# Mutating an antibody Fv against a DUF1871 protein

The target, a DUF1871 domain-containing protein from Bacillales: MNTAEMNTQLVLLLKKWDPFKVGPNHYDTEIADVIQATHSTEDSKHLAGAIQHIYEFSFEEFIPFIHCEVIAEKLLHIKNQASCSL

The starting antibody Fv: VH: EVQLQQSGAELARPGASVKLSCKASGYDLTTRSMQWVKQRPGQGLEWIGAIHLEKGIARYIQNFKGKATLTADKSSSTAYMQLSSLASEDSAVYYCARSIIDPGQFRVIYWGQGTSVTVSS VL: DIVMTQSPASLSMAIGEKVTIRCITSTDVRGKLNWYQQKPGEPPKLLISENSYRQPGVPSRFSSSGYGTDFVFTIENMLSEDVADYYCLQHVTFPRTFGGGTKLEIK

In silico complex, binder last:
Amino acid sequence: MNTAEMNTQLVLLLKKWDPFKVGPNHYDTEIADVIQATHSTEDSKHLAGAIQHIYEFSFEEFIPFIHCEVIAEKLLHIKNQASCSL
Amino acid sequence: EVQLQQSGAELARPGASVKLSCKASGYDLTTRSMQWVKQRPGQGLEWIGAIHLEKGIARYIQNFKGKATLTADKSSSTAYMQLSSLASEDSAVYYCARSIIDPGQFRVIYWGQGTSVTVSS
Amino acid sequence: DIVMTQSPASLSMAIGEKVTIRCITSTDVRGKLNWYQQKPGEPPKLLISENSYRQPGVPSRFSSSGYGTDFVFTIENMLSEDVADYYCLQHVTFPRTFGGGTKLEIK
């Protein structure tokens, strides 16, 4: 899986996630920031913290860290699959 | 410092609509949420909803879906709440408020002066 | 929605007495609980955030304790200026919810 294909899969995953129940199509700027963080982070807890920070600061509302961990683990799984295919 | 200036008192007939405004001044208000709170005479505080000022996305508590409509105008740093199909239970003071969120803290600190809405029977 | 049960609903206290107000939550709010004071004709004023952090300008006679689902707000040595309505607020999840309030009066 090349980088463009990986980013497509990351976007598809994040577009399904609606932590504030505002509709999944309202997070494009947050998704872009999370993809950037996913490329620079190998640790699921650090990525979860970045996801939490990005979404909470944008919407000024808390998300449980465990929910961000679930998303972070899924994102890193996709990234690991891309590395294994190379 | 953030300051919130709300529109003046409203007197309305049952079944009418009113549109309340909340003009914000101060630091970078277009990228933050504006909160709305209701307080009936002699009663407690009740959340209505919030609007993301940049995205224009509103969220409501169940009791206010269909009753309240939140909008925002970025160019004037003004948030609006329209109340429709007014009834006696809608007579209240309505506050706009702004939160600050820091790591580990959520603080609703800046409050407008409140707008009184009276629905005459 | 998280239900906030605040007690008592009203309280009459003499000057110098200790005021105790409780807030019970229907689920663990992980300390994401704030205390507000509201005087007649005024908007609410934040006194304590995260059940821990007294806001600037708030006297030390105001304090809070508790964790999990059981929270306590205390005023030591009540003064006449403390006559107000008091509210707890949870902000752990949407929608944010207030307690029912406590009216504090001088006996």

The site comprises helical residues Glu30 and Glu56 through Phe59, and loop residues Phe20, Val22, His26, Glu60, Glu61 and Phe62. Antibody residues carry HC (heavy chain) or LC (light chain), numbered sequentially along each; unprefixed residues are the target's. All structures and binding changes here are computed predictions, unconfirmed by measurement. Each variant is compared with the baseline, the best design so far.

## 1. HC 33, 103 and 104

HC Ser33 hydrogen-bonds to Glu60 through its backbone, HC Pro103 has no stable contact, and HC Gly104 grazes Phe62. What follows from serine 33 to glycine, proline 103 to leucine and glycine 104 to aspartate?

The variant ranks far lower, with no reliable pose. Exchanging glycines and prolines alters backbone flexibility and may reshape the loops.

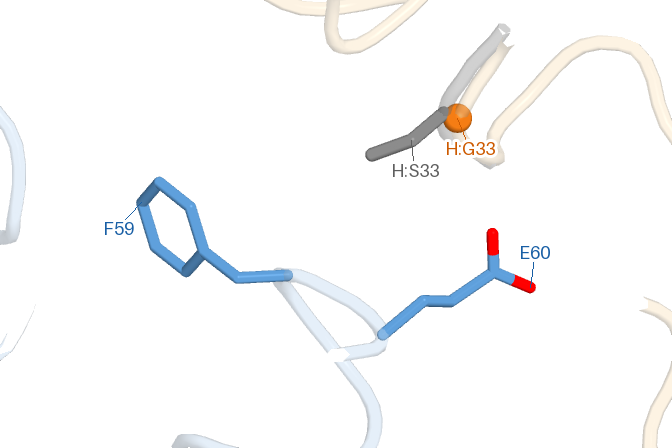
HC Ser33 to glycine on the baseline pose near Phe59 and Glu60, with old side chain gray, new orange and target blue. The close-ups each come from a single predicted structure, whose polar contacts are dashed; the description keeps to bonds found in a majority of the models.

## 2. HC 55 and LC 94

HC Lys55 pairs with Glu30, hydrogen-bonds to His26 and Thr29, and lies against Phe59; LC Phe94 packs and hydrogen-bonds with Glu61. How do HC lysine 55 to tyrosine and LC phenylalanine 94 to leucine fare?

They rank lower, and the binding mode is uncertain. Losing the salt bridge, the ring at LC 94, or both could be responsible.

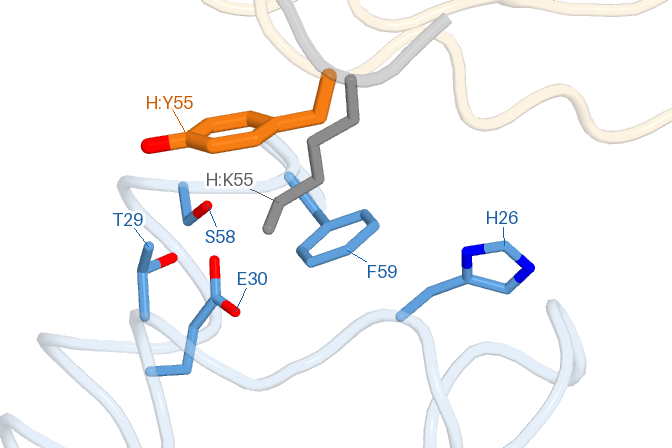
HC Lys55 to tyrosine on the baseline pose, near His26, Glu30 and Phe59.

## 3. HC 57 and 101

HC Ile57 rests on Val22 and His26, while HC Ile101 brushes Glu56, Phe57 and Glu60. What about isoleucine 57 to lysine with isoleucine 101 to asparagine?

The ranking falls steeply, and no dependable pose emerges. Both mutations make nonpolar positions polar, plausibly weakening the packing.

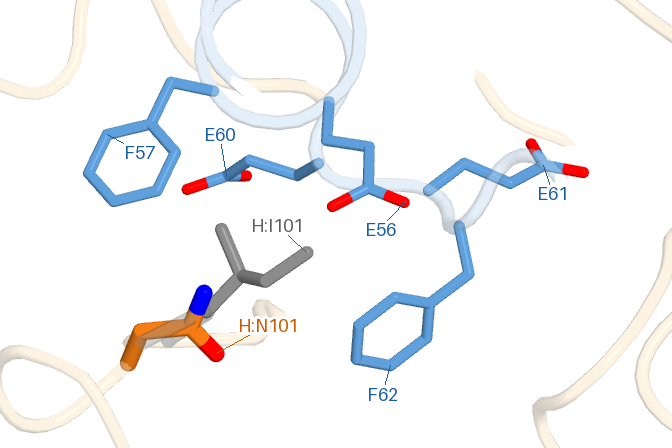
HC Ile101 to asparagine on the baseline pose, near Glu56, Phe57 and Glu60.

## 4. HC 102

HC Asp102 makes no lasting target contact. Does aspartate 102 to isoleucine matter?

This variant ranks higher and becomes the baseline. HC Ile102 also lacks steady contact. Elsewhere, LC Thr93 now packs on Glu61, while HC Arg59 leaves Val22 and LC Phe94 loses its hydrogen bond. The contacts offer no clear explanation; removing a negative charge may suit this acidic site.

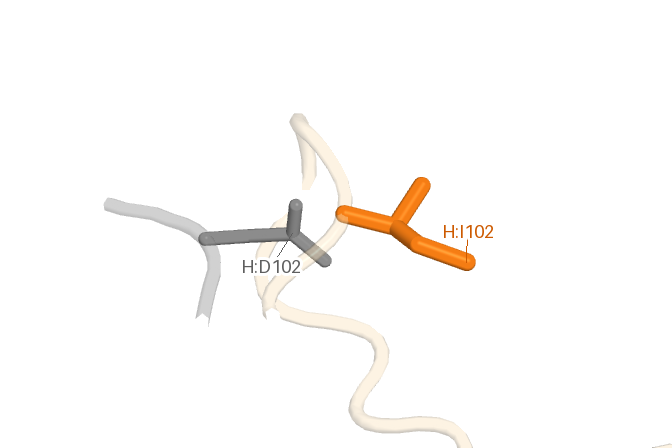
HC Asp102 to isoleucine, with the old binder on the new pose and no target residue close enough to draw.

## 5. LC 32 and 92

LC Lys32 leans on Phe62, and LC Val92 shares a backbone hydrogen bond with it. What do lysine 32 to phenylalanine and valine 92 to tryptophan do?

They rank far lower and cannot be placed confidently. The added rings may crowd Phe62, and a positive charge is lost.

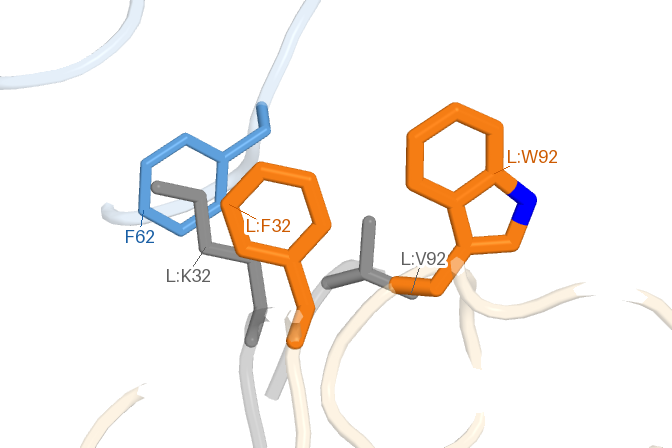
LC Lys32 to phenylalanine and LC Val92 to tryptophan on the baseline pose, beside Phe62.

## 6. LC 92 and 94

LC Val92 bonds to the Phe62 backbone, and LC Phe94 lies against Glu61. How do valine 92 to isoleucine and phenylalanine 94 to tyrosine compare?

The pair ranks higher and is carried forward. LC Ile92 keeps the bond and adds packing on Phe62, where LC Arg30 takes over from LC Lys32. LC Tyr94 stays against Glu61. A snugger fit around Phe62 may help, though neither mutation is tested alone.

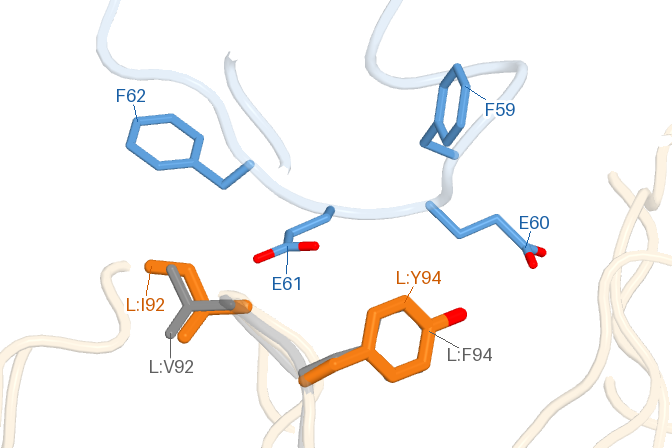
LC Val92 to isoleucine and LC Phe94 to tyrosine, near Glu61 and Phe62.

## 7. HC 32 and 101

HC Arg32 skims Phe57, Ser58 and Glu60, and HC Ile101 now packs against Phe57. What comes of arginine 32 to asparagine with isoleucine 101 to methionine?

The variant ranks lower. HC Met101 still meets Phe57, but HC Asn32 only grazes Glu60. The lost charge or methionine's greater flexibility could explain the drop.

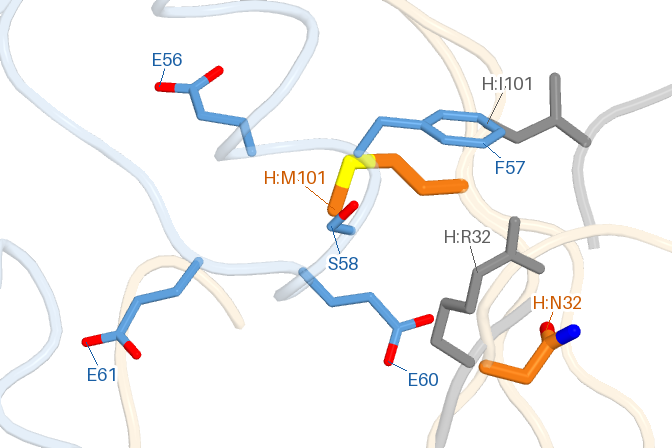
HC Arg32 to asparagine and HC Ile101 to methionine, near Phe57, Ser58 and Glu60.

## 8. HC 57 and LC 30

HC Ile57 covers Val22, His26 and Phe59; LC Arg30 lies on Phe62. Where do HC isoleucine 57 to glutamine and LC arginine 30 to leucine land?

They rank far below the baseline. HC Gln57 retains only Val22. LC Leu30 keeps Phe62 and LC Lys32 rejoins it, while LC Thr93 stops packing on Glu61. Poorer hydrophobic coverage and lost charge are both plausible causes.

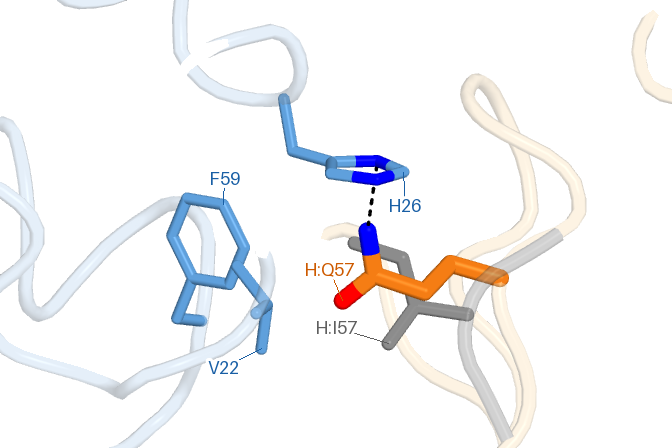
HC Ile57 to glutamine, near Val22, His26 and Phe59.

## 9. LC 96

LC Arg96 hydrogen-bonds to the Glu60 backbone. What is the effect of arginine 96 to histidine?

This mutation alone ranks far lower. LC His96 holds no steady contact, and LC Lys32 and LC His91 replace LC Arg30 on Phe62. Shorter and mostly neutral, histidine probably cannot supply arginine's reach or charge.

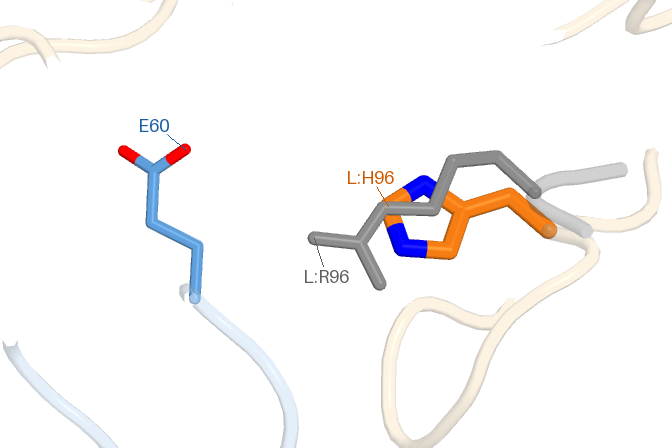
LC Arg96 to histidine, beside Glu60.

## 10. LC 94

LC Tyr94 packs against Glu61. How does tyrosine 94 to glutamine perform?

It ranks much lower. LC Gln94 merely brushes Phe59, Glu60 and Glu61, suggesting that a broad ring supports the glutamate's side chain better than a flexible amide does.

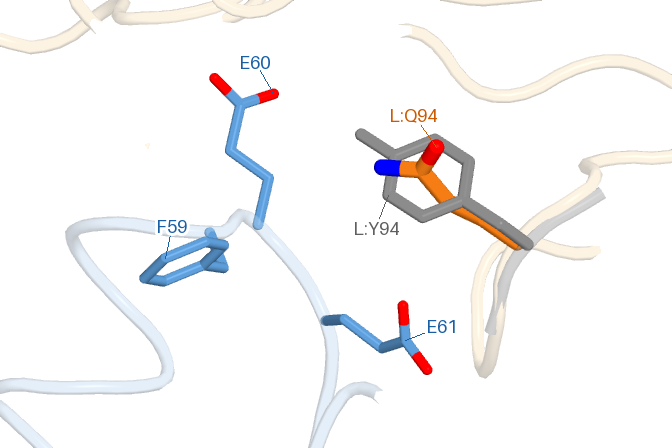
LC Tyr94 to glutamine, near Phe59, Glu60 and Glu61.

## 11. LC 30 and 94

LC Arg30 contacts Phe62, and LC Tyr94 contacts Glu61. What happens with arginine 30 to glutamine and tyrosine 94 to arginine?

The variant ranks far lower, without a trustworthy pose. A positive charge near Glu61 apparently cannot make up for losing both the ring and LC Arg30.

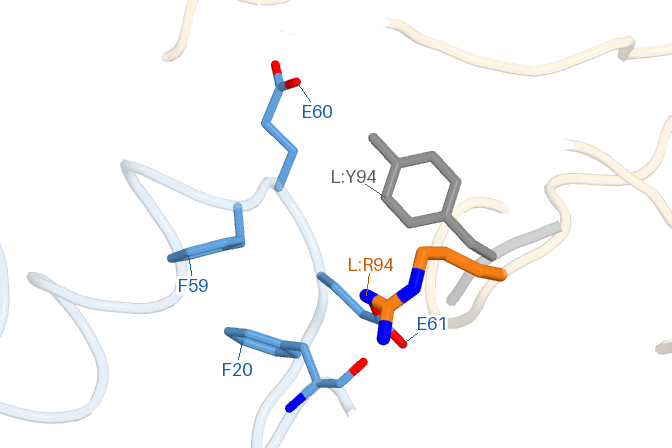
LC Tyr94 to arginine on the baseline pose, near Phe20, Phe59 and Glu61.

## 12. HC 32

HC Arg32 lightly touches Phe57, Ser58 and Glu60. What does arginine 32 to lysine change?

It ranks about level, so the baseline stays. HC Lys32 still grazes Ser58 and Glu60. Given the earlier asparagine variant, a long, positive side chain may be what counts.

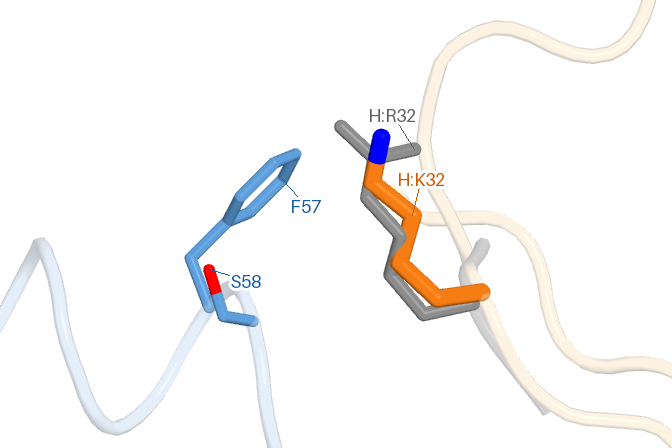
HC Arg32 to lysine, near Phe57 and Ser58.

## 13. LC 30 and 94

LC Arg30 sits against Phe62, and LC Tyr94 against Glu61. How do arginine 30 to tyrosine and tyrosine 94 to leucine fare?

Together they rank lower. Both keep their partners, LC Leu94 adds a backbone hydrogen bond to Glu61, and HC Arg59 regains Val22. However, HC Ile101 and LC Thr93 lose their packing on Phe57 and Glu61, respectively, which may outweigh those gains.

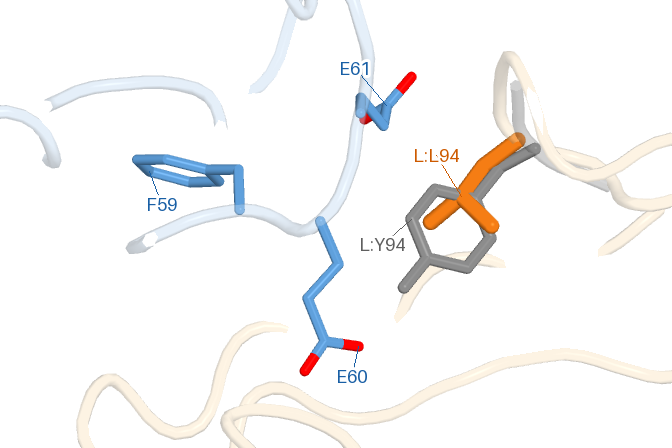
LC Tyr94 to leucine, near Phe59, Glu60 and Glu61.

## 14. HC 59 and LC 93

HC Arg59 forms a salt bridge with Glu61, which LC Thr93 hydrogen-bonds to and packs against. What results from HC arginine 59 to lysine with LC threonine 93 to alanine?

The variant ranks lower. HC Lys59 preserves the bridge, but LC Ala93 loses contact, making the missing threonine the likelier, though unproven, cause.

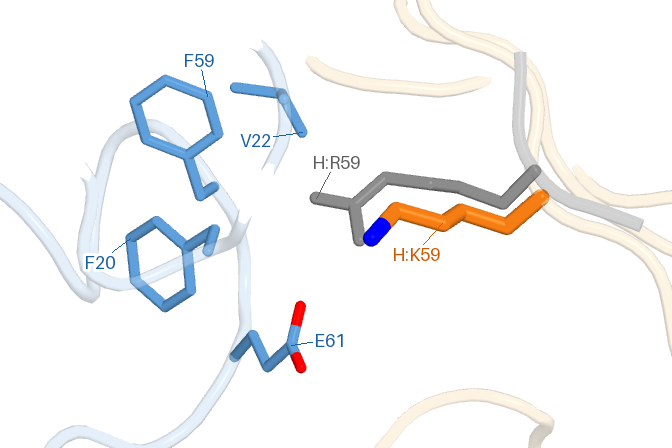
HC Arg59 to lysine, near Phe20, Val22 and Glu61.

## 15. HC 30, HC 52 and LC 92

HC Thr30 has no stable contact, HC His52 hydrogen-bonds to the Ser58 backbone, and LC Ile92 holds Phe62. What about HC threonine 30 to isoleucine, HC histidine 52 to threonine and LC isoleucine 92 to tyrosine?

They rank far lower, leaving the pose uncertain. Threonine may not reach Ser58, and tyrosine, like tryptophan earlier, may crowd Phe62.

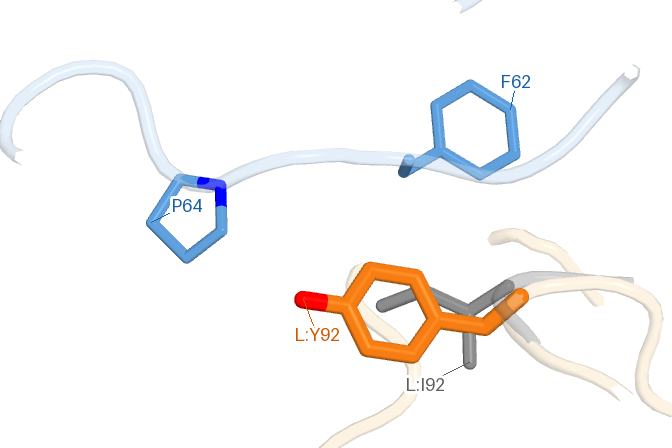
LC Ile92 to tyrosine, near Phe62 and Pro64.

## 16. HC 55 and 99

HC Lys55 engages His26, Glu30 and Phe59, while HC Ser99 now only grazes Glu60. What follows from lysine 55 to proline with serine 99 to threonine?

The ranking drops sharply, and no convincing pose is found. Proline cannot form the Glu30 salt bridge and may distort the loop, although threonine could contribute.

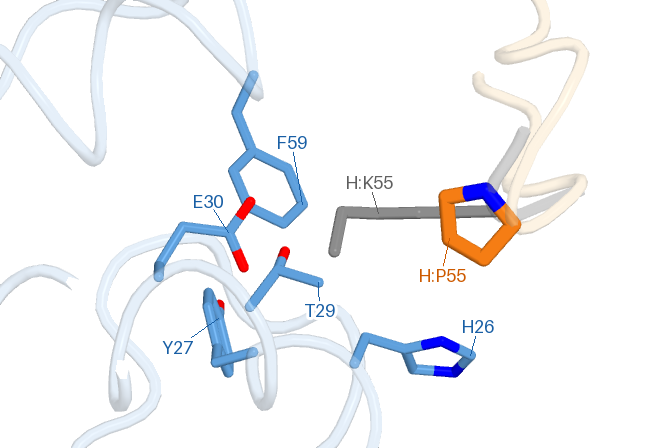
HC Lys55 to proline on the baseline pose, near His26, Glu30 and Phe59.

## 17. HC 31, LC 32 and LC 51

HC Thr31, LC Lys32 and LC Asn51 currently lack steady contacts. What do HC threonine 31 to aspartate, LC lysine 32 to arginine and LC asparagine 51 to alanine bring?

The variant ranks higher and becomes the baseline. LC Arg32 forms a salt bridge with Glu56 and packs on Phe62, HC Asp31 brushes Ser58, and LC Ala51 stays clear. Arginine's flat, charged tip plausibly suits both partners, but its contribution is not isolated.

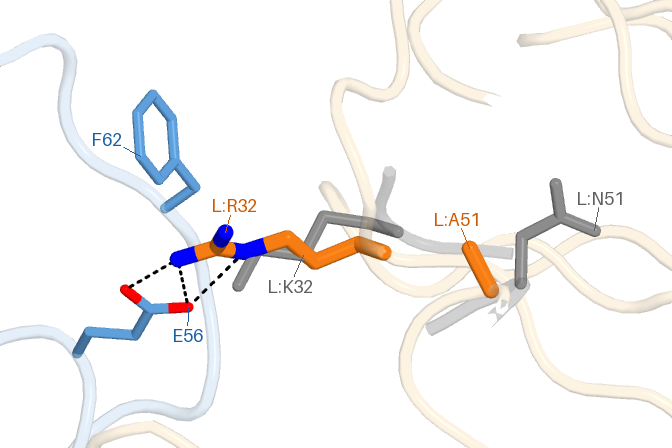
LC Lys32 to arginine and LC Asn51 to alanine, with Glu56 and Phe62.

## What the target wants

The best design combines variants 4, 6 and 17: VH: EVQLQQSGAELARPGASVKLSCKASGYDLTDRSMQWVKQRPGQGLEWIGAIHLEKGIARYIQNFKGKATLTADKSSSTAYMQLSSLASEDSAVYYCARSIIIPGQFRVIYWGQGTSVTVSS VL: DIVMTQSPASLSMAIGEKVTIRCITSTDVRGRLNWYQQKPGEPPKLLISEASYRQPGVPSRFSSSGYGTDFVFTIENMLSEDVADYYCLQHITYPRTFGGGTKLEIK

It ranks far higher than the start, and its predicted interface is moderately confident.

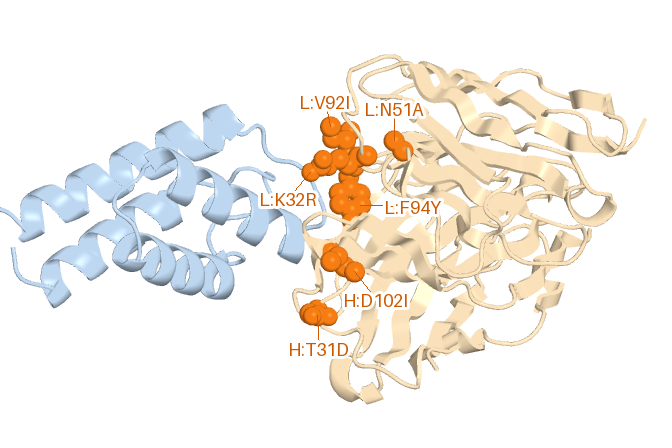
The final complex, target pale blue and binder pale orange, with side chains that differ from the start as orange spheres.

The predictions favor long, positive side chains facing the glutamates: HC Lys55 at Glu30, LC Arg32 at Glu56, HC Arg32 at Glu60, HC Arg59 at Glu61, and LC Arg96 reaching the Glu60 backbone. HC Ser33 and LC Thr93 add hydrogen bonds to Glu60 and Glu61.

They also favor close packing: hydrophobic HC Ile57 over Val22, His26 and Phe59, an aromatic ring at LC 94 against Glu61, and medium-sized LC Ile92 beside Phe62, accompanied by LC Arg30 and LC Arg32.

The clearest things to avoid are histidine at LC 96, glutamine at LC 94 and aspartate at HC 102, each compared in isolation. Combined mutations argue more tentatively against polar residues at HC 57, large rings at LC 32 or LC 92, and removing the charge at HC 55 or LC 30.